Side-chain changes in a minibinder against a UspA family protein

The target was a nucleotide-binding universal stress protein of the UspA family from Actinomycetes, possibly a single domain of it. The site comprised a strand near its C-terminus and the surrounding helices and loops.

Target sequence: MVVGLDDSDSSWRAAAYAVGLARRQDALLVMVHVLPVHTTAMLAGLSWMLAADDLALAERLRHRVASGLAGTVGLPAPRWEFQVLRAADVVTGLAETADELRADTVVVGASKGLRHRLFGSPGVRLVRTGRWPVIVVP

Starting binder sequence: GYYVGTTKDGNQVIVPASKLPDALRRLDIVDVEPVKVETDEDLQRVQNEVAGDPVPETEDQKAILAA

In silico complex, binder last:
């Protein structure tokens, strides 16, 4: 089972739902944070600075996941991993990870705000790949 | 084609037709309808029609959100 995680509230709700689902199914939960690719044409002299910021966020997310699961009362955490990978976009990163792991389900947070509803969330684009059931957590 | 359903926890599920039997077995889907989708906007509208208020959180989910 794969869940996409960034710092958005909807992604945290998705991760929380996936924890419960993975525990009930006795499934490995892999939480994936996708780092953006900074093109050479766009930021040739600054890509390393952006990479440092990207990694700092990823470490904050890892710590928050570890702390949250350690703080769970009365219920065991599922088997879980936290992975960070760089990809062209979130959908590409989630799809590649789900393929590599032979995941049976992908979980994503719903886009917040009207803008995301109209322009396609990660859930919409993942469903168009046609390879997994996609759970969208509002 | 695709199917859209809701889990018993109230989350939206969007399933490729080829994966529907497996999804029905694993994901506690309470209903499901076929959907014709030509664009990303069509899928987004289906999500918005099924998506409701945030699902009430379990104790596990609250712990993660609180951290």
């Amino acid at each position: 089972m794969v869940v996409g995680l960034d710092d958005s509230d909807s992604s945290w709700r998705a991760a929380a739902y996936a924890v419960g689902l993975a525990r009930r199914q006795d499934a490995l939960l892999v939480m994936v944070h996708v780092l953006p690719v900074h093109t050479t044409a766009m930021l040739a002299g600054l890509s390393w600075m952006l990479a440092a910021d990207d990694l700092a966020l990823a470490e904050r997310l890892r710590h928050r996941v570890a702390s949250g699961l350690a703080g769970t009362v009365g219920l065991p955490a599922p088997r879980w991993e936290f992975q960070v990978l760089r990809a062209a976009d979130v959908v590409t990163g989630l799809a590649e990870t789900a393929d590599e792991l032979r995941a049976d389900t992908v979980v994503v947070g719903a886009s917040k705000g009207l803008r995301h509803r109209l322009f396609g969330s990660p859930g919409v684009r993942l469903v168009r790949t046609g390879r997994w059931p996609v759970i969208v957590v509002p | 084609g695709y199917y859209v359903g809701t889990t018993k926890d109230g989350n939206q599920v969007i399933v490729p037709a080829s994966k529907l039997p497996d999804a029905l077995r694993r994901l506690d889907i309470v209903d499901v309808e076929p959907v014709k989708v030509e664009t990303d906007e069509d899928l987004q509208r289906v999500q918005n029609e099924v998506a409701g208020d945030p699902v009430p959180e379990t104790e596990d989910q609250k712990a993660i959100l609180a951290a």

The 67-residue binder paired its second strand with the target's, through backbone hydrogen bonds from Q12 and I14 to target V136 and V134. Its first helix lay by target P133 and D104, its second by target V124 and V127, and its third by target W12 and A16. All structures were computer-generated, and the effects on binding were predicted from them rather than measured. Each mutant was compared with its parent, the best design up to that point.

The first mutant combined R26K, in the binder's first helix, with D28E, in the following loop, and was predicted to bind about as well as the parent. Lysine kept the salt bridge to target D104 but lost arginine's hydrogen bonds to target T105 and the D104 backbone. The longer E28 formed a salt bridge with target R24, which may have offset that loss. Neither change was kept.

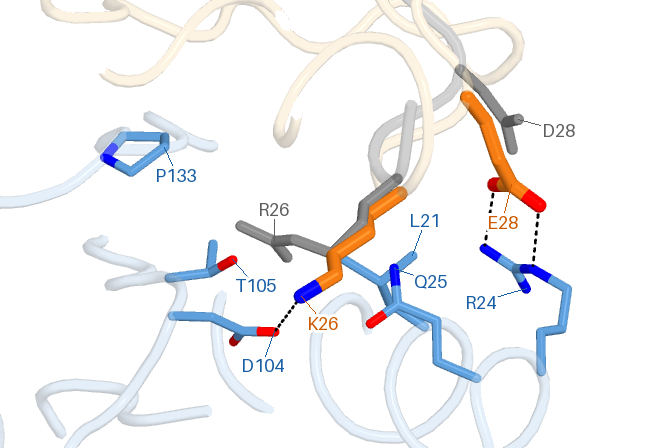
R26K and D28E, with old side chains in gray, new ones in orange and target residues, including R24, D104 and T105, in blue. Only one of the repeated predictions is pictured each time, with dashes for its possible hydrogen bonds; a bond that most other predictions lack is treated as absent in the text.

Pairing R26L with N48D, in the second helix, was disfavored by the calculation. In the parent, R26 had bonded to target D104 and T105, and N48 to target R117. The mutant could not be placed reliably on the target. Leucine can make none of arginine's polar side-chain bonds, but this mutant alone could not separate the effects of the changes.

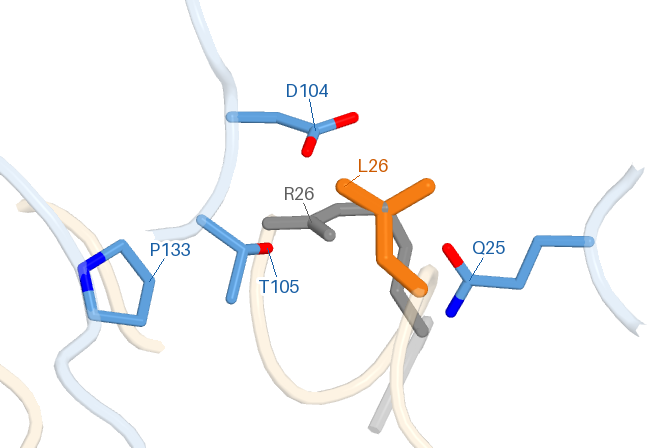
R26L beside target Q25, D104, T105 and P133.

L27N, in the loop after the first helix, was predicted to impair binding. Leucine had rested against target L21 and I135, and the mutant's binding geometry was uncertain. A polar amide was probably a poor partner for those aliphatic side chains, which offer nothing to hydrogen-bond with.

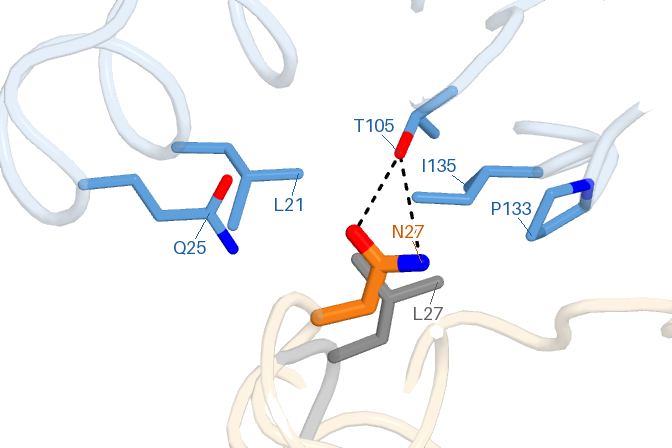
L27N near target L21, Q25 and I135.

Y2I and P16L, in the first and second strands, were together predicted to be harmless. Tyrosine had hydrogen-bonded to the backbone of target V127 and R128, whereas isoleucine only grazed that helix. Leucine traded proline's contacts with target G130 and W132 for V127 and R131. Binder I14 gained packing against target G123 and V124, while binder D40 lost its salt bridge to target R128. Gains and losses seemed to cancel, and the parent stayed.

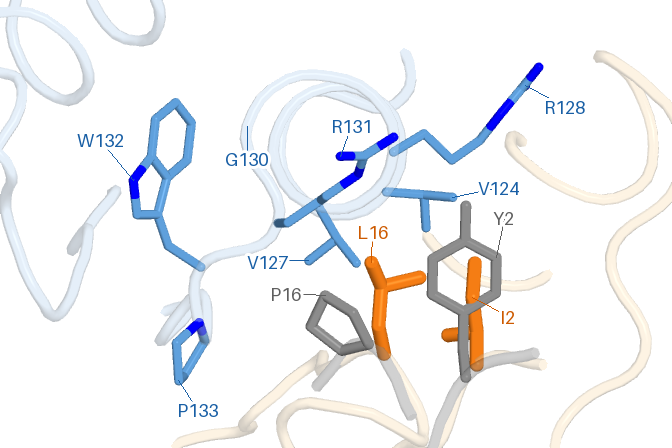
Y2I and P16L with target V127, R128, G130, R131 and W132.

The V13D mutant was predicted to bind much more weakly. Valine had packed against target I135 from the second strand, between the binder residues that made the backbone pairing. No dependable model of the mutant complex emerged. Burying a charge against a hydrophobic surface is costly, and aspartate also favors strands less than valine does, so both packing and pairing may have suffered.

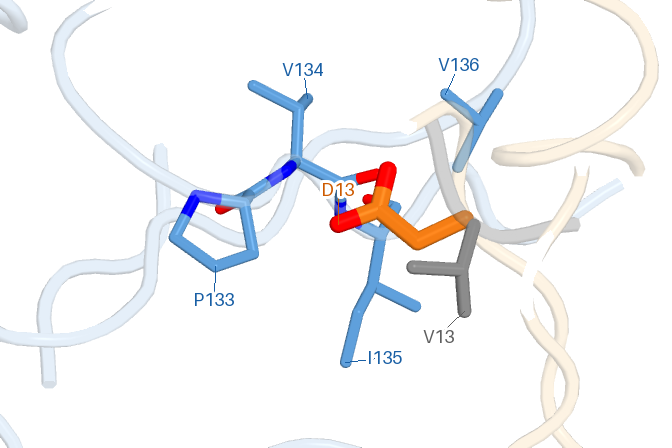
V13D laid onto the parent's pose, beside target P133, V134, I135 and V136.

R26I, made alone, was predicted to be harmful. Its contacts could not be modelled with confidence, but isoleucine has neither the charge nor the side-chain donors with which arginine had engaged target D104 and T105. Losing those bonds was the likely cost.

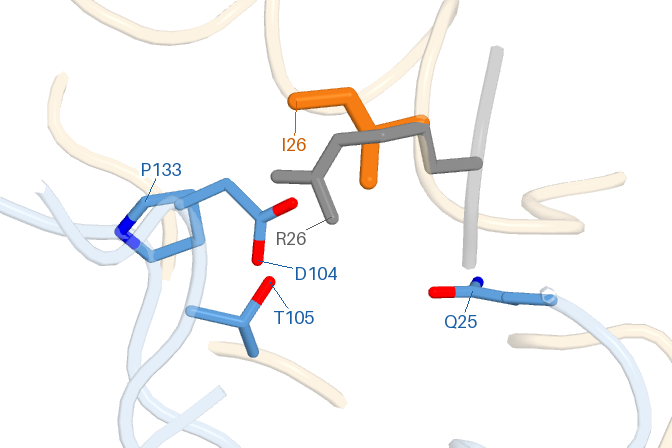
R26I with target Q25, D104, T105 and P133.

At the binder's C-terminus, A67Y left predicted binding about the same and was set aside. Alanine had touched target S67, and tyrosine extended along that helix to G68 and G71, while binder D40 slipped away from target V124. Extra contact may have been worth little at a chain end, where residues tend to be mobile.

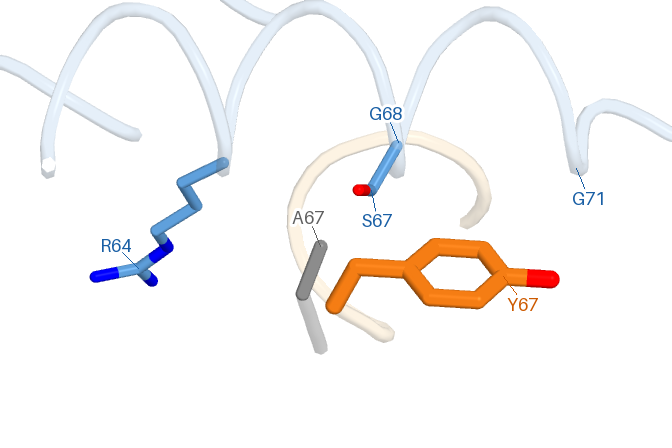
A67Y alongside target R64, S67, G68 and G71.

D60E, in the third helix, was neither favored nor disfavored by the calculation. Glutamate preserved the salt bridge to target R23 and the contact with target L75, and its extra methylene let it reach target T72. Either acid appeared to serve, and aspartate was retained.

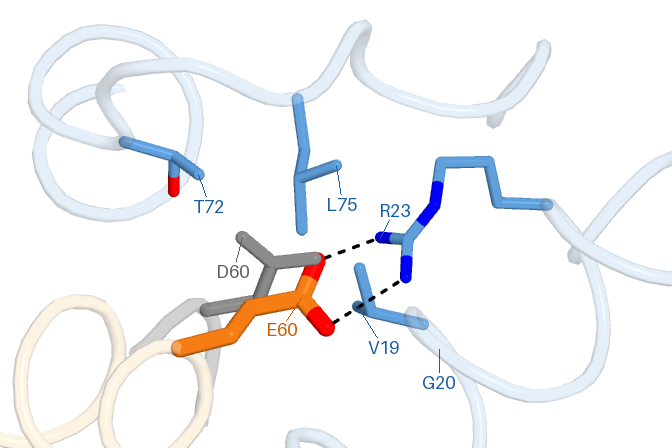
D60E near target R23, T72 and L75.

On its own, N48D was predicted to be harmless, though it was not adopted. The hydrogen bond to target R117 disappeared, and aspartate found no lasting partner. That bond therefore looked dispensable, which pointed to R26L as the likelier cause of the earlier double mutant's decline.

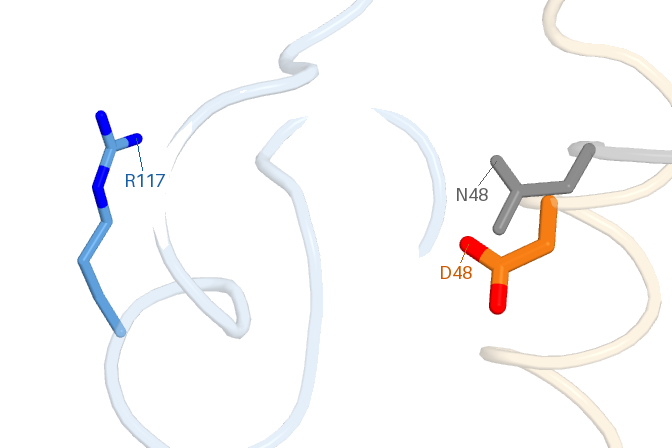
N48D and target R117.

The calculation disfavored K19F, in the first helix. Lysine had lain against target P133, but the mutant had no trustworthy placement, so contacts did not explain the result. A rigid ring may have fitted poorly where a flexible chain could touch the proline and leave its charged tip in water.

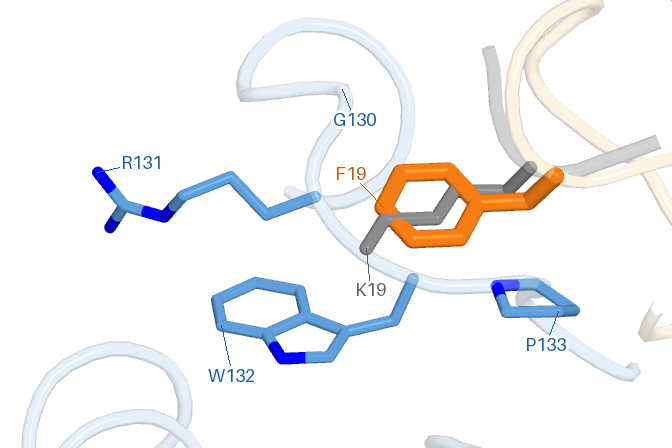
K19F beside target G130, R131, W132 and P133.

Q47Y, in the second helix, was predicted to improve binding. Glutamine had only brushed target S121, G123, V124 and V136, whereas tyrosine packed against G123, V124 and V136. Binder V13 and V50 also gained contacts along the target's strand, although some packing was lost elsewhere. The broad ring probably filled a largely nonpolar space between the target's helix and strand. This mutant became the parent.

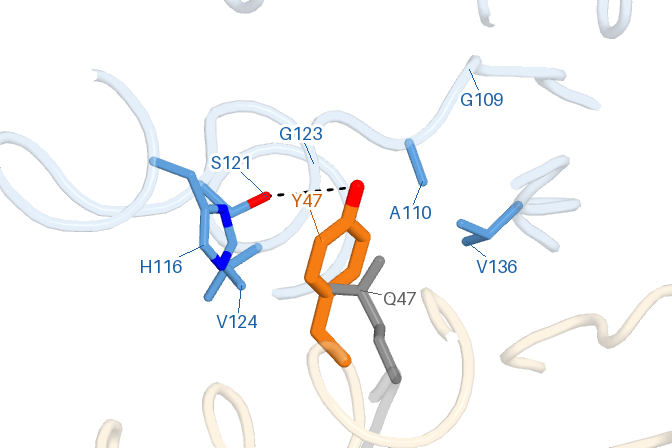
Q47Y among target S121, G123, V124 and V136.

A23W in the first helix, together with P54D in the loop before the third, made little difference to predicted binding. Tryptophan kept alanine's contact with target P133 and added I135, while aspartate gave up proline's contact with target P138. Nearby, binder R26 lost part of its hold on target D104, so the added bulk may have come at a price. The parent was unchanged.

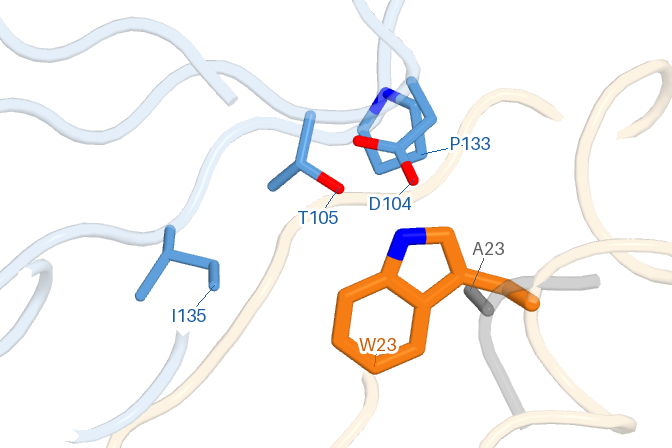
A23W with target D104, T105, P133 and I135.

V50L, in the second helix, was predicted to be neutral and was not carried forward. Both side chains leaned on target V136, and the larger one reached no new partner.

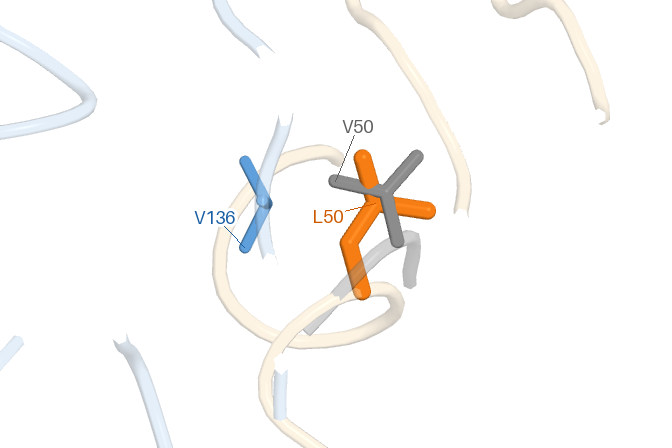
V50L next to target V136.

With I64F, in the third helix, the binder was predicted to bind much more tightly. Isoleucine had contacted target A16, V19 and T72. Phenylalanine kept A16 and V19, left T72, and reached target W12, A15, G68 and L69, spanning the neighboring helices. Small alanine and glycine residues can leave a hollow between helices, and the ring probably filled this one more completely. Binder D60 lost a salt bridge to target R24, a cost that was apparently outweighed. I64F joined Q47Y in the parent.

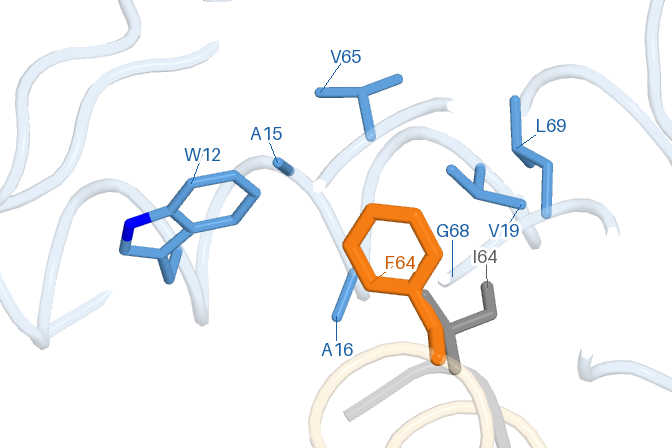
I64F among target W12, A15, A16, V19, G68 and L69.

R26S was predicted to impair binding. Serine kept the hydrogen bond from its own backbone to target Q25 but lost every interaction with target D104 and T105. Alongside the lysine, leucine and isoleucine mutants, this suggested that polarity was insufficient and that the position needed a long, positively charged side chain.

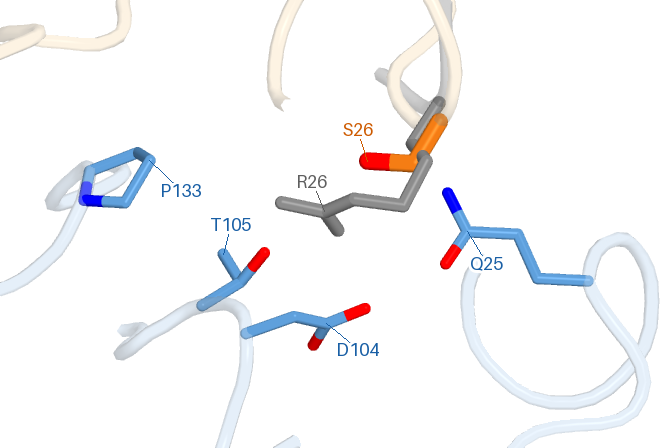
R26S near target Q25, D104, T105 and P133.

The combination of T7M, in the first strand, and D53R, in the loop after the second helix, was favored by the calculation. Threonine had scarcely reached target Y17, whereas methionine packed against both Y17 and I135. Arginine gave up aspartate's salt bridge to target K112 and only skimmed target P138, where binder V55 replaced P54 as the packing partner. Binder D9 and Q61 also gained contacts with target Y17. Better coverage of that tyrosine was a plausible explanation, but neither change was tested alone. Both were carried forward.

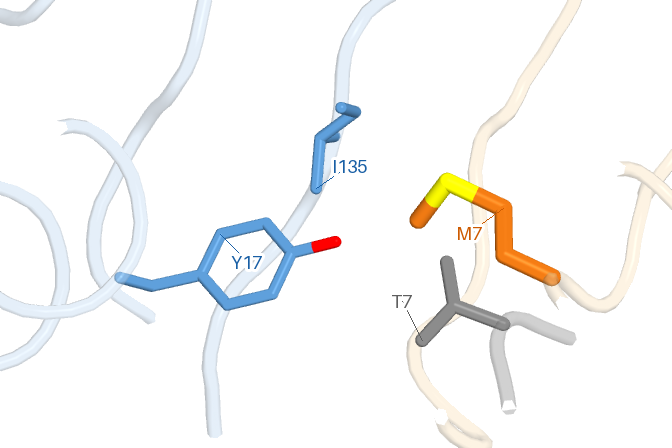
T7M with target Y17 and I135.

M7L with Q44W, in the second helix, was predicted to bind about as tightly as the parent. Leucine held on to target I135 but lost Y17. Tryptophan exchanged glutamine's contact with target V124 for packing against target R117 and a hydrogen bond to the backbone of target H116. Binder R26 also lost hydrogen bonds to target D104 and T105. The exchanges appeared to balance, and neither change was retained.

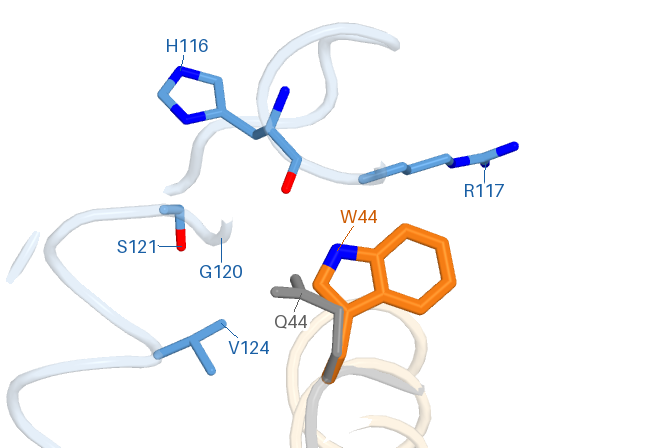
Q44W near target H116, R117 and V124.

The best design overall carried T7M, Q47Y, D53R and I64F. Its interface was modelled with confidence, and it was predicted to bind much more tightly than the starting binder.

Final binder sequence: GYYVGTMKDGNQVIVPASKLPDALRRLDIVDVEPVKVETDEDLQRVYNEVAGRPVPETEDQKAFLAA

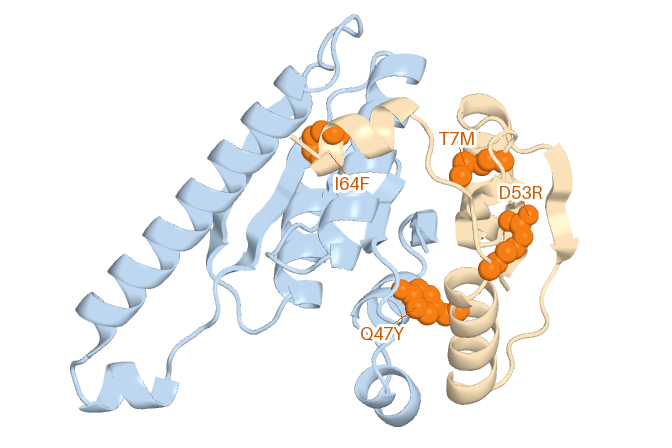
The whole final complex, with the target in pale blue, the binder in pale orange and the side chains that differ from the start as orange spheres.

Against this target, the predictions favored a paired strand with hydrophobic packing on both sides. Binder Q12 and I14 supplied the backbone bonds, while nonpolar V13 and L27 covered target I135. Aromatic side chains suited binder position 64, between the target helices bearing A16 and G68, and position 47, against target G123, V124 and V136, with phenylalanine at 64 giving the largest predicted gain. Position 26 appeared to need a long, positive side chain to reach target D104. Methionine at 7, by target Y17, and arginine at 53 were supported only as a pair.

The predictions argued most strongly against an acid at binder position 13, and also against a polar amide at 27, an uncharged residue at 26 and phenylalanine at 19. Larger side chains at binder positions 50, 60 and 67 brought no clear benefit, nor did the mutants with tryptophan at 23 or 44. Added bulk seemed to be favored chiefly where it filled a nonpolar recess in the target.